Interviewer: What chemical problem does this site on pyridoxamine 5'-phosphate oxidase from Amycolatopsis pose for a nanobody?

Designer: Exposed strand edges, hydrophobic patches and both kinds of charge sit close together, so a binder must cover the greasy parts without stranding polar groups. All structures and binding effects here are computed predictions, not measurements.

Interviewer: The target sequence is: MTKNAPPRPLDETALSAFLAEHTFGALATLKRDGRPHLSTVLYDWDPGTREVRISTTEDRLKVKQLRNNPTASLYVSSADHWKFAVVEGKAELSEVTRTPEGERRLFITLKTDKLYGTALDIA

The starting nanobody, numbered sequentially along its chain, is: QVQLVESVGGLVQPGDSLRLSCAASGPGFFGGLIAWFRQVPGKEREFVSHILKDISIEYADSVEGRFTISRDSAKRTVYLQMNTLAPEDTAAYYCAAAQYGYRISEDPESYDSWGQGTLVTVSS

In silico complex, binder last:
């Protein structure tokens, strides 16, 4: 068993690589009264533009909330929860598109203002 | 939409190996299903393989055990390693992306972005 080492901050390169290799995260959006709303999302991270993209159906609460307030954060954790990254920023919503299967979907694009996270190395 | 560019293919001998790459650029979504298809002139596009990030990998029966699909998320690139190539593998190979859905599919109609294709010729 490793000792309790302090968490180490991850730099931009490490955070970008972490985001690129993971699949799911928790998206935090804001209700009208300011209370956080959390939802599980499958996301894509573009290291070149520093943007998160999320495909969703148009009728989800996160979409309504982002139309009202574009402030959002994405939290992504490793499977063992000892490493994480957070993307803070403002979201833009694409036009709604109908998929071949007939779903009405859009993209949320989260433009990164701040990127942070830490790792705690254990065995 | 994401723009997809395949690497240059080539002319090879039976039994040779060749690796194709599919690089994604532009503001599109790279987090969905990415696939390789191939097409022989006069025939319909044939599914070869697809990958959904770290969730799912599938192969057509005709290539399983010989071809390997992989992904480099930092480079936004998907690869197709083709081993033990035979004349039957001669085709134009296309990279495709399903940007609006996460549904697993071997149907070309489920993919909404396509590369221009690259020719692989295995001498007979």
């Amino acid at each position: 068993m490793t000792k309790n080492a302090p968490p180490r901050p991850l730099d931009e390169t490490a955070l970008s690589a972490f985001l690129a290799e993971h699949t799911f995260g928790a998206l935090a959006t804001l209700k009208r009264d300011g209370r956080p709303h959390l939802s599980t999302v499958l996301y894509d991270w573009d290291p070149g533009t520093r943007e998160v993209r999320i495909s969703t159906t148009e009728d989800r609460l996160k979409v309504k909330q982002l139309r009202n307030n574009p402030t959002a954060s994405l939290y992504v954790s490793s499977a063992d929860h000892w490493k994480f990254a957070v993307v803070e920023g403002k979201a833009e919503l694409s036009e709604v598109t109908r998929t071949p299967e007939g779903e009405r979907r859009l993209f949320i694009t989260l433009k990164t203002d701040k990127l942070y996270g830490t790792a705690l190395d254990i065995a | 939409q994401v723009q997809l560019v395949e690497s240059v293919g080539g002319l090879v001998q039976p039994g040779d190996s060749l690796r194709l790459s599919c690089a994604a650029s532009g503001p599109g979504f790279f987090g969905g299903l990415i696939a390789w298809f191939r097409q022989v002139p006069g025939k319909e596009r044939e599914f070869v393989s697809h990958i959904l990030k770290d969730i799912s990998i599938e192969y057509a029966d005709s290539v399983e055990g010989r071809f390997t699909i992989s992904r480099d998320s930092a480079k936004r690139t998907v690869y197709l390693q083709m081993n033990t190539l035979a004349p039957e593998d001669t085709a134009a190979y296309y990279c495709a992306a399903a940007q609006y859905g996460y549904r697993i599919s071997e149907d070309p109609e489920s993919y909404d972005s396509w590369g221009q294709g690259t020719l692989v010729t295995v001498s007979s």

Where does it sit?

Designer: CDR1 lies by the target's D44, R53 and F107, CDR2 by T23 and F24, and CDR3 by L42, T97 and E101. Framework residues reach the target's A20 and D44. Every mutation is in the nanobody.

Interviewer: What does A98->R do in CDR3?

Designer: The modelled interaction gets stronger, and this variant becomes the running best. Alanine has no steady contact, whereas arginine forms a salt bridge with the target's E101. Its long, positive side chain probably accounts for the gain.

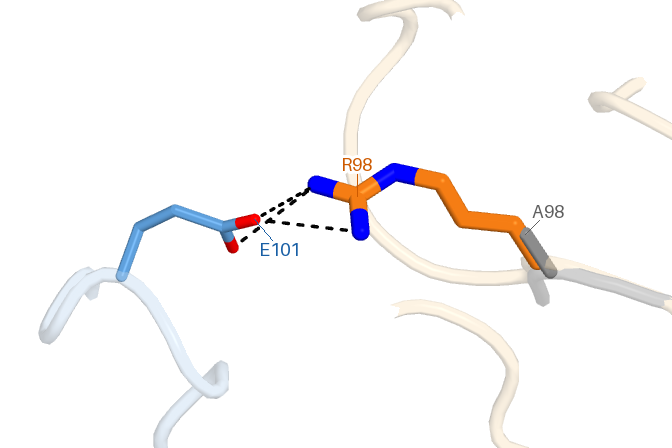
A98->R beside the target's E101, with the old side chain gray, the new one orange and target residues blue. Each close-up shows one of several predicted models, with close polar atoms joined by dashes; the discussion ignores those that don't recur across predictions.

Interviewer: What about I34->R in CDR1 with D54->N in CDR2?

Designer: Together they strengthen the modelled interaction, so both are kept. Position 34 has no steady contact either way, and N54 hydrogen-bonds to the target's T23 as aspartate does. Packing against the target's D44 and R53 passes from the binder's F29 to F30. Less negative charge may suit this partly acidic site, but neither mutation can be credited alone.

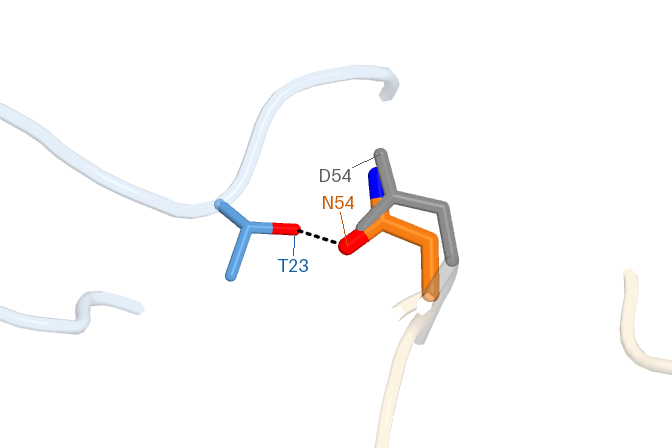
D54->N beside the target's T23.

Interviewer: And G28->N in CDR1?

Designer: The modelled interaction is about the same, so glycine stays. It only grazes the target's R53, while asparagine rests against F107. However, the binder's S73 loses its hydrogen bond to the target's A20 backbone, and gains and losses may cancel.

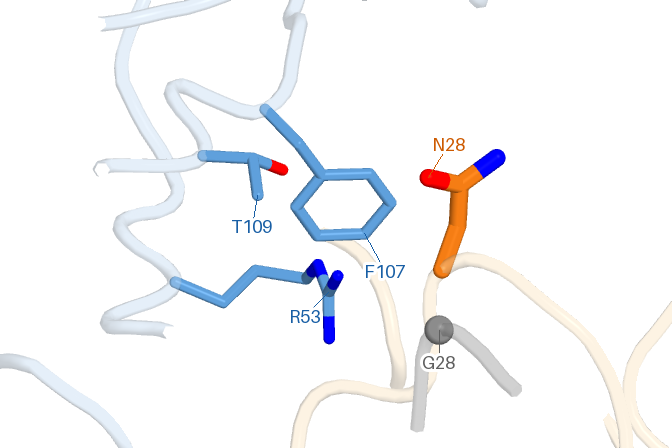
G28->N with the target's R53, F107 and T109.

Interviewer: How does G31->D fare in the same loop?

Designer: It gives a stronger modelled interaction and joins the running best. Glycine hardly reaches the target's D44, whereas D31 makes a backbone hydrogen bond to it. The binder's R76 also gains one to the target's W45 backbone, though it loses a salt bridge with D46. A better-seated loop may outweigh the repulsion between neighbouring aspartates.

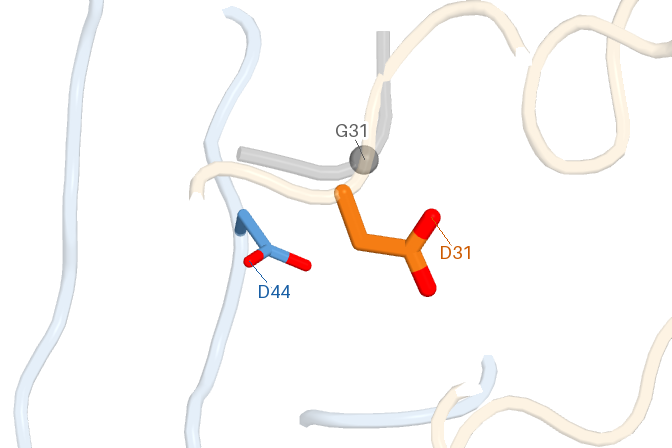
G31->D beside the target's D44.

Interviewer: What happens with Q99->N in CDR3?

Designer: The modelled interaction weakens, and glutamine is retained. Both amides only brush the target's F107, but the binder's neighbouring Y100 loses its packing on T97 and F107 and moves against T99. Shortening this side chain may disturb the loop.

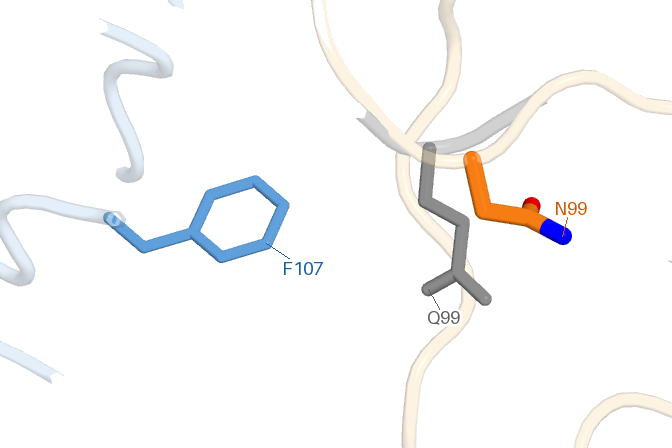
Q99->N beside the target's F107.

Interviewer: Back in CDR1, what about D31->S?

Designer: That weakens the modelled interaction, so D31 stays. Serine keeps the backbone bond to the target's D44, adds another hydrogen bond and removes the repulsion, all of which looks favorable locally. But the binder's R76 swaps its salt bridge from the target's D44 to D46, and the binder's K53 and S73 lose packing. The cost may lie in those surrounding changes.

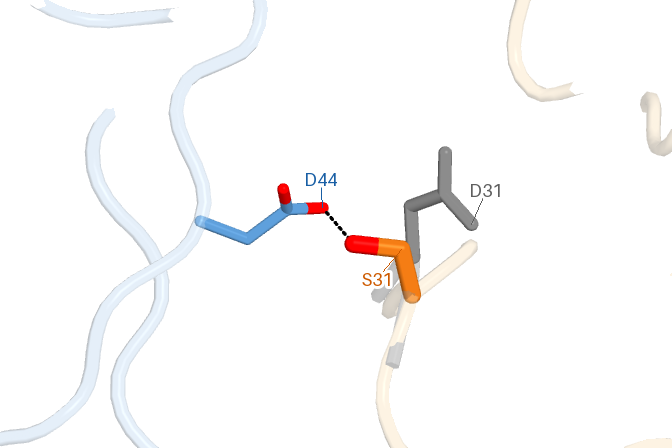
D31->S beside the target's D44.

Interviewer: And G101->N in CDR3?

Designer: The modelled interaction gets weaker, and the variant is dropped. Glycine's backbone hydrogen-bonds to the target's S55, while asparagine makes no steady contact. Glycine probably permits a close approach or backbone bend that a side chain hinders.

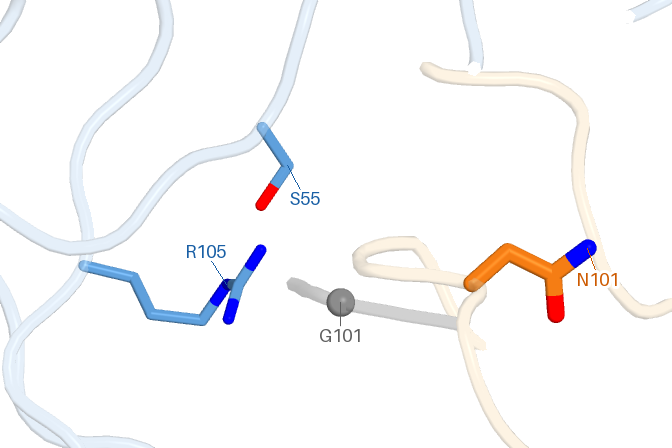
G101->N with the target's S55 and R105.

Interviewer: What comes of Y100->Q with E106->R, both in CDR3?

Designer: A stronger modelled interaction results, and both are carried forward. Tyrosine hydrogen-bonds to the target's T97 and packs against T97 and F107, whereas glutamine only skims that area. Position 106 has no steady contact before or after. The contacts don't explain the gain, and the two mutations' effects cannot be separated.

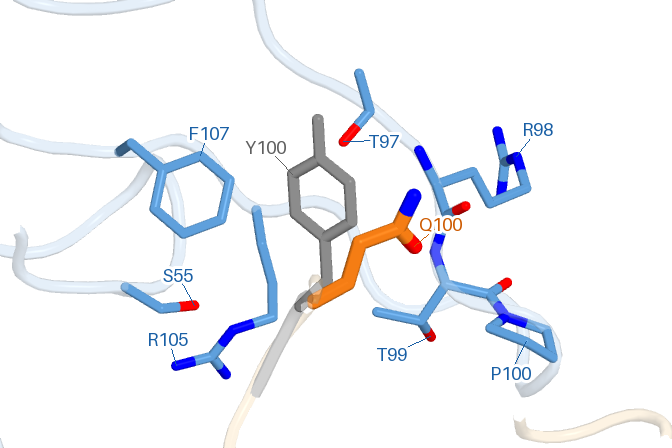
Y100->Q with nearby target residues, including T97, T99, R105 and F107.

Interviewer: How about I104->V in that loop?

Designer: It leaves the modelled interaction essentially unchanged, and isoleucine remains. Neither residue steadily touches the target, so trimming one carbon plausibly matters little.

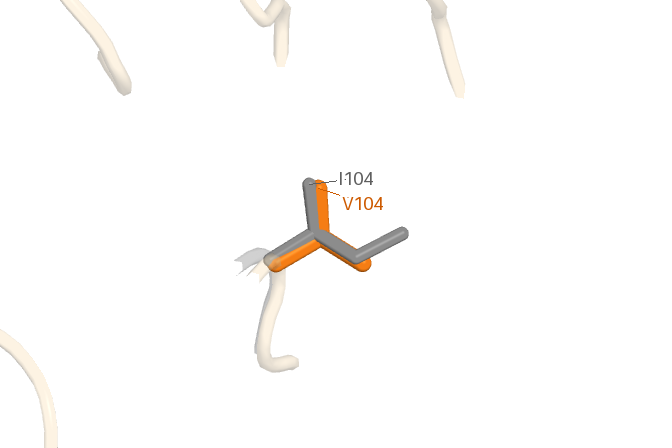
I104->V, with no target residue close enough to be drawn.

Interviewer: What do G28->A and F30->L do in CDR1?

Designer: The pair makes the modelled interaction weaker and is set aside. Alanine gains packing on the target's F107. Phenylalanine spans the target's D44, R53 and F107, but leucine keeps only F107, and the binder's D31 loses its backbone bond to D44. The loop may sit less well, though either mutation could be responsible.

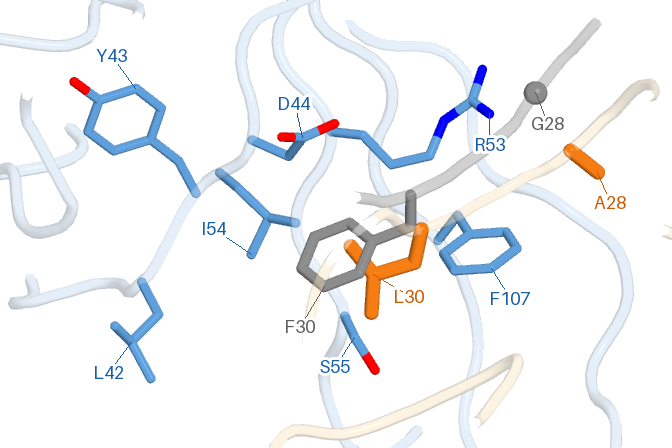
F30->L, made with G28->A, near target residues including D44, R53 and F107.

Interviewer: And Q100->I with R103->M in CDR3?

Designer: Here the modelled interaction weakens, so neither is kept. Isoleucine packs against the target's T99 and R105, which glutamine merely grazes. Methionine lies against the target's E101 as arginine does, but without the complementary charge. Greasy side chains may suit this polar patch poorly, although neither is tested alone.

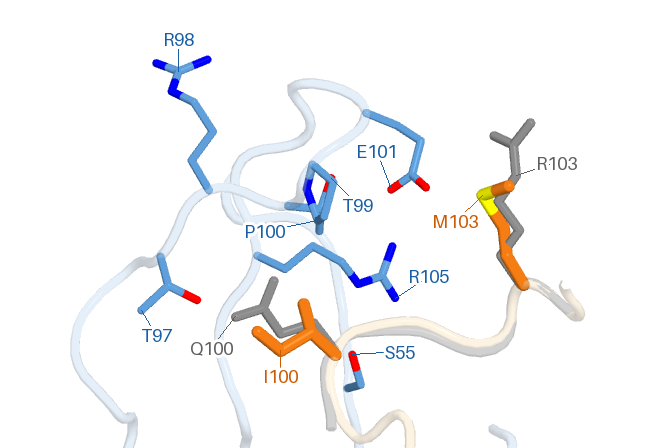
Q100->I and R103->M with target residues including T99, E101 and R105.

Interviewer: What about F30->N in CDR1 with E109->I in CDR3?

Designer: There is little change in the modelled interaction, and the running best stands. Asparagine keeps the packing on the target's R53 and F107 but gives up D44. Position 109 just brushes the target's P100 either way. An aromatic ring at 30 may be dispensable, unless the second mutation masks its loss.

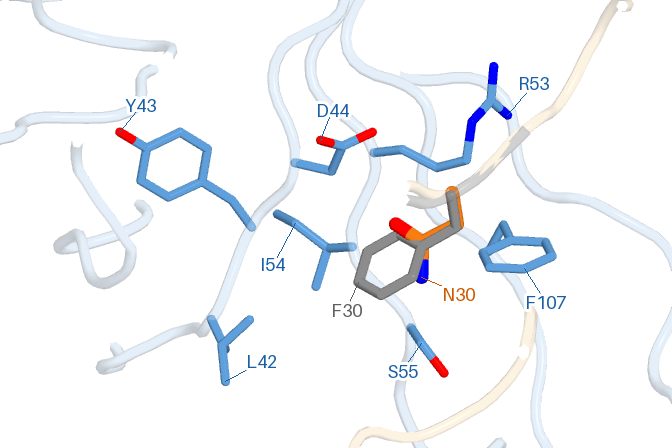
F30->N near target residues including D44, R53 and F107.

Interviewer: How do Q99->L and Y102->R fare in CDR3?

Designer: With both, the modelled interaction gets weaker, and they are discarded. Leucine, like glutamine, scarcely touches the target's F107. Tyrosine packs on the target's L42 and S55 and hydrogen-bonds to both backbones, while arginine retains only the L42 packing. Those lost bonds are a plausible cause, but position 99 is also sensitive on its own.

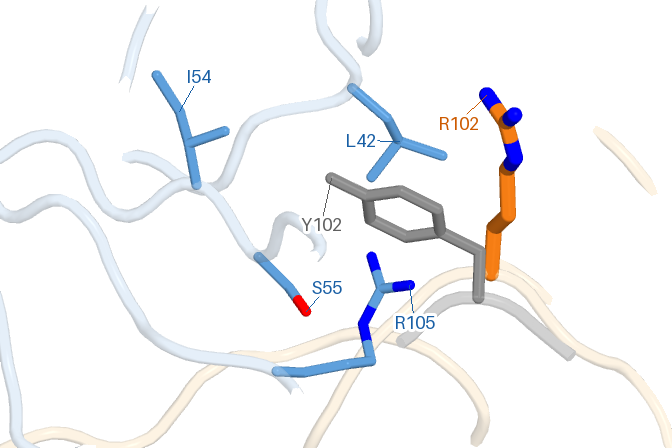
Y102->R with the target's L42, I54, S55 and R105.

Interviewer: And F29->W in CDR1?

Designer: The modelled interaction holds about level, so phenylalanine stays. F29 only skims the target's D44 and R53. Tryptophan gains a backbone hydrogen bond to R53, but the binder's F30 loses its packing on both residues, which looks like an even trade.

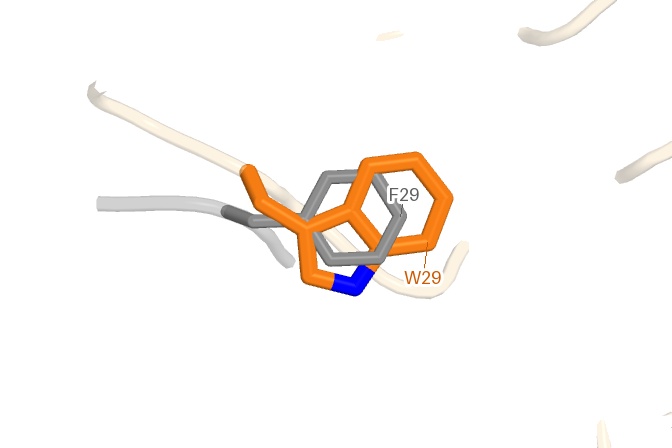
F29->W, with no target residue close enough to be drawn.

Interviewer: What about Q100->P with E109->D in CDR3?

Designer: They weaken the modelled interaction and are not kept. Proline packs on the target's T99, R105 and F107, more closely than glutamine, while aspartate loses glutamate's faint touch on the target's P100. Proline may constrain the loop awkwardly, but its effect is not isolated.

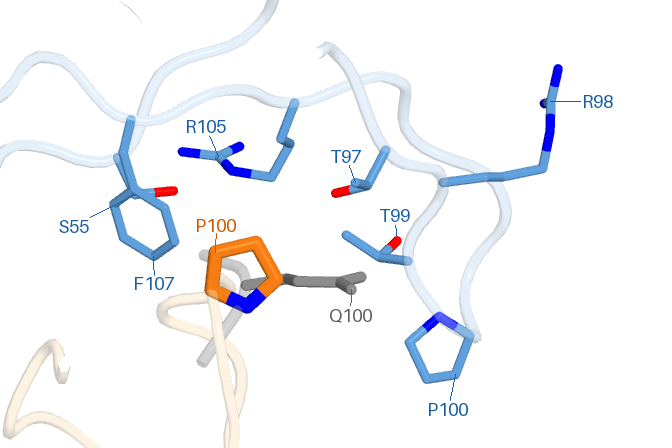
Q100->P with target residues including T99, R105 and F107.

Interviewer: Which design is best overall?

Designer: The one carrying G31->D, I34->R, D54->N, A98->R, Y100->Q and E106->R. Its modelled interaction is far stronger than the starting design's, though the predicted interface is only moderately confident.

Its sequence is: QVQLVESVGGLVQPGDSLRLSCAASGPGFFDGLRAWFRQVPGKEREFVSHILKNISIEYADSVEGRFTISRDSAKRTVYLQMNTLAPEDTAAYYCAARQQGYRISRDPESYDSWGQGTLVTVSS

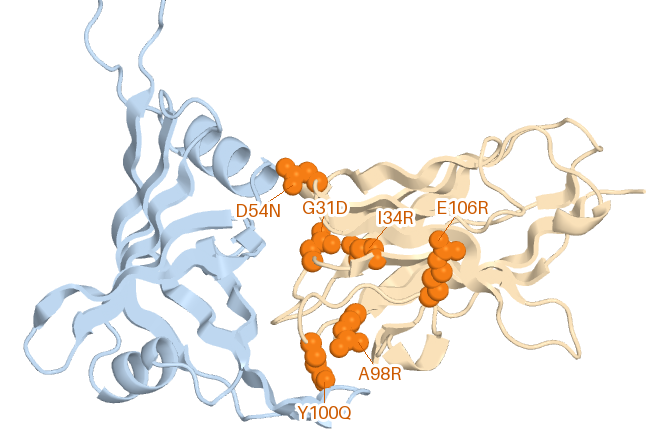
The final complex, with the target pale blue, the binder pale orange and side chains that differ from the start as orange spheres.

Interviewer: What does this target want from a binder?

Designer: The predictions favor arginine at binder position 98 facing the target's E101, with R103 alongside. They favor glycine at 101 against the target's S55 backbone, glutamine at 99, and aspartate at 31 despite the nearby D44. Y102 supplies packing and hydrogen bonds at the target's L42 and S55, and F30 covers R53 and F107, although asparagine there is tolerated in one pairing.

The binder's K53 and R76 offer positive charges to the target's D44, the polar N54 and S73 bond to T23 and A20, and the hydrophobic I55 covers F24. Of these, only position 54 is varied.

The predictions argue against asparagine at 99 or 101, serine at 31, and the pairings that put leucine at 30, arginine at 102, or isoleucine or proline at 100. An added contact can cost others nearby, so they favor judging each mutation across the whole interface.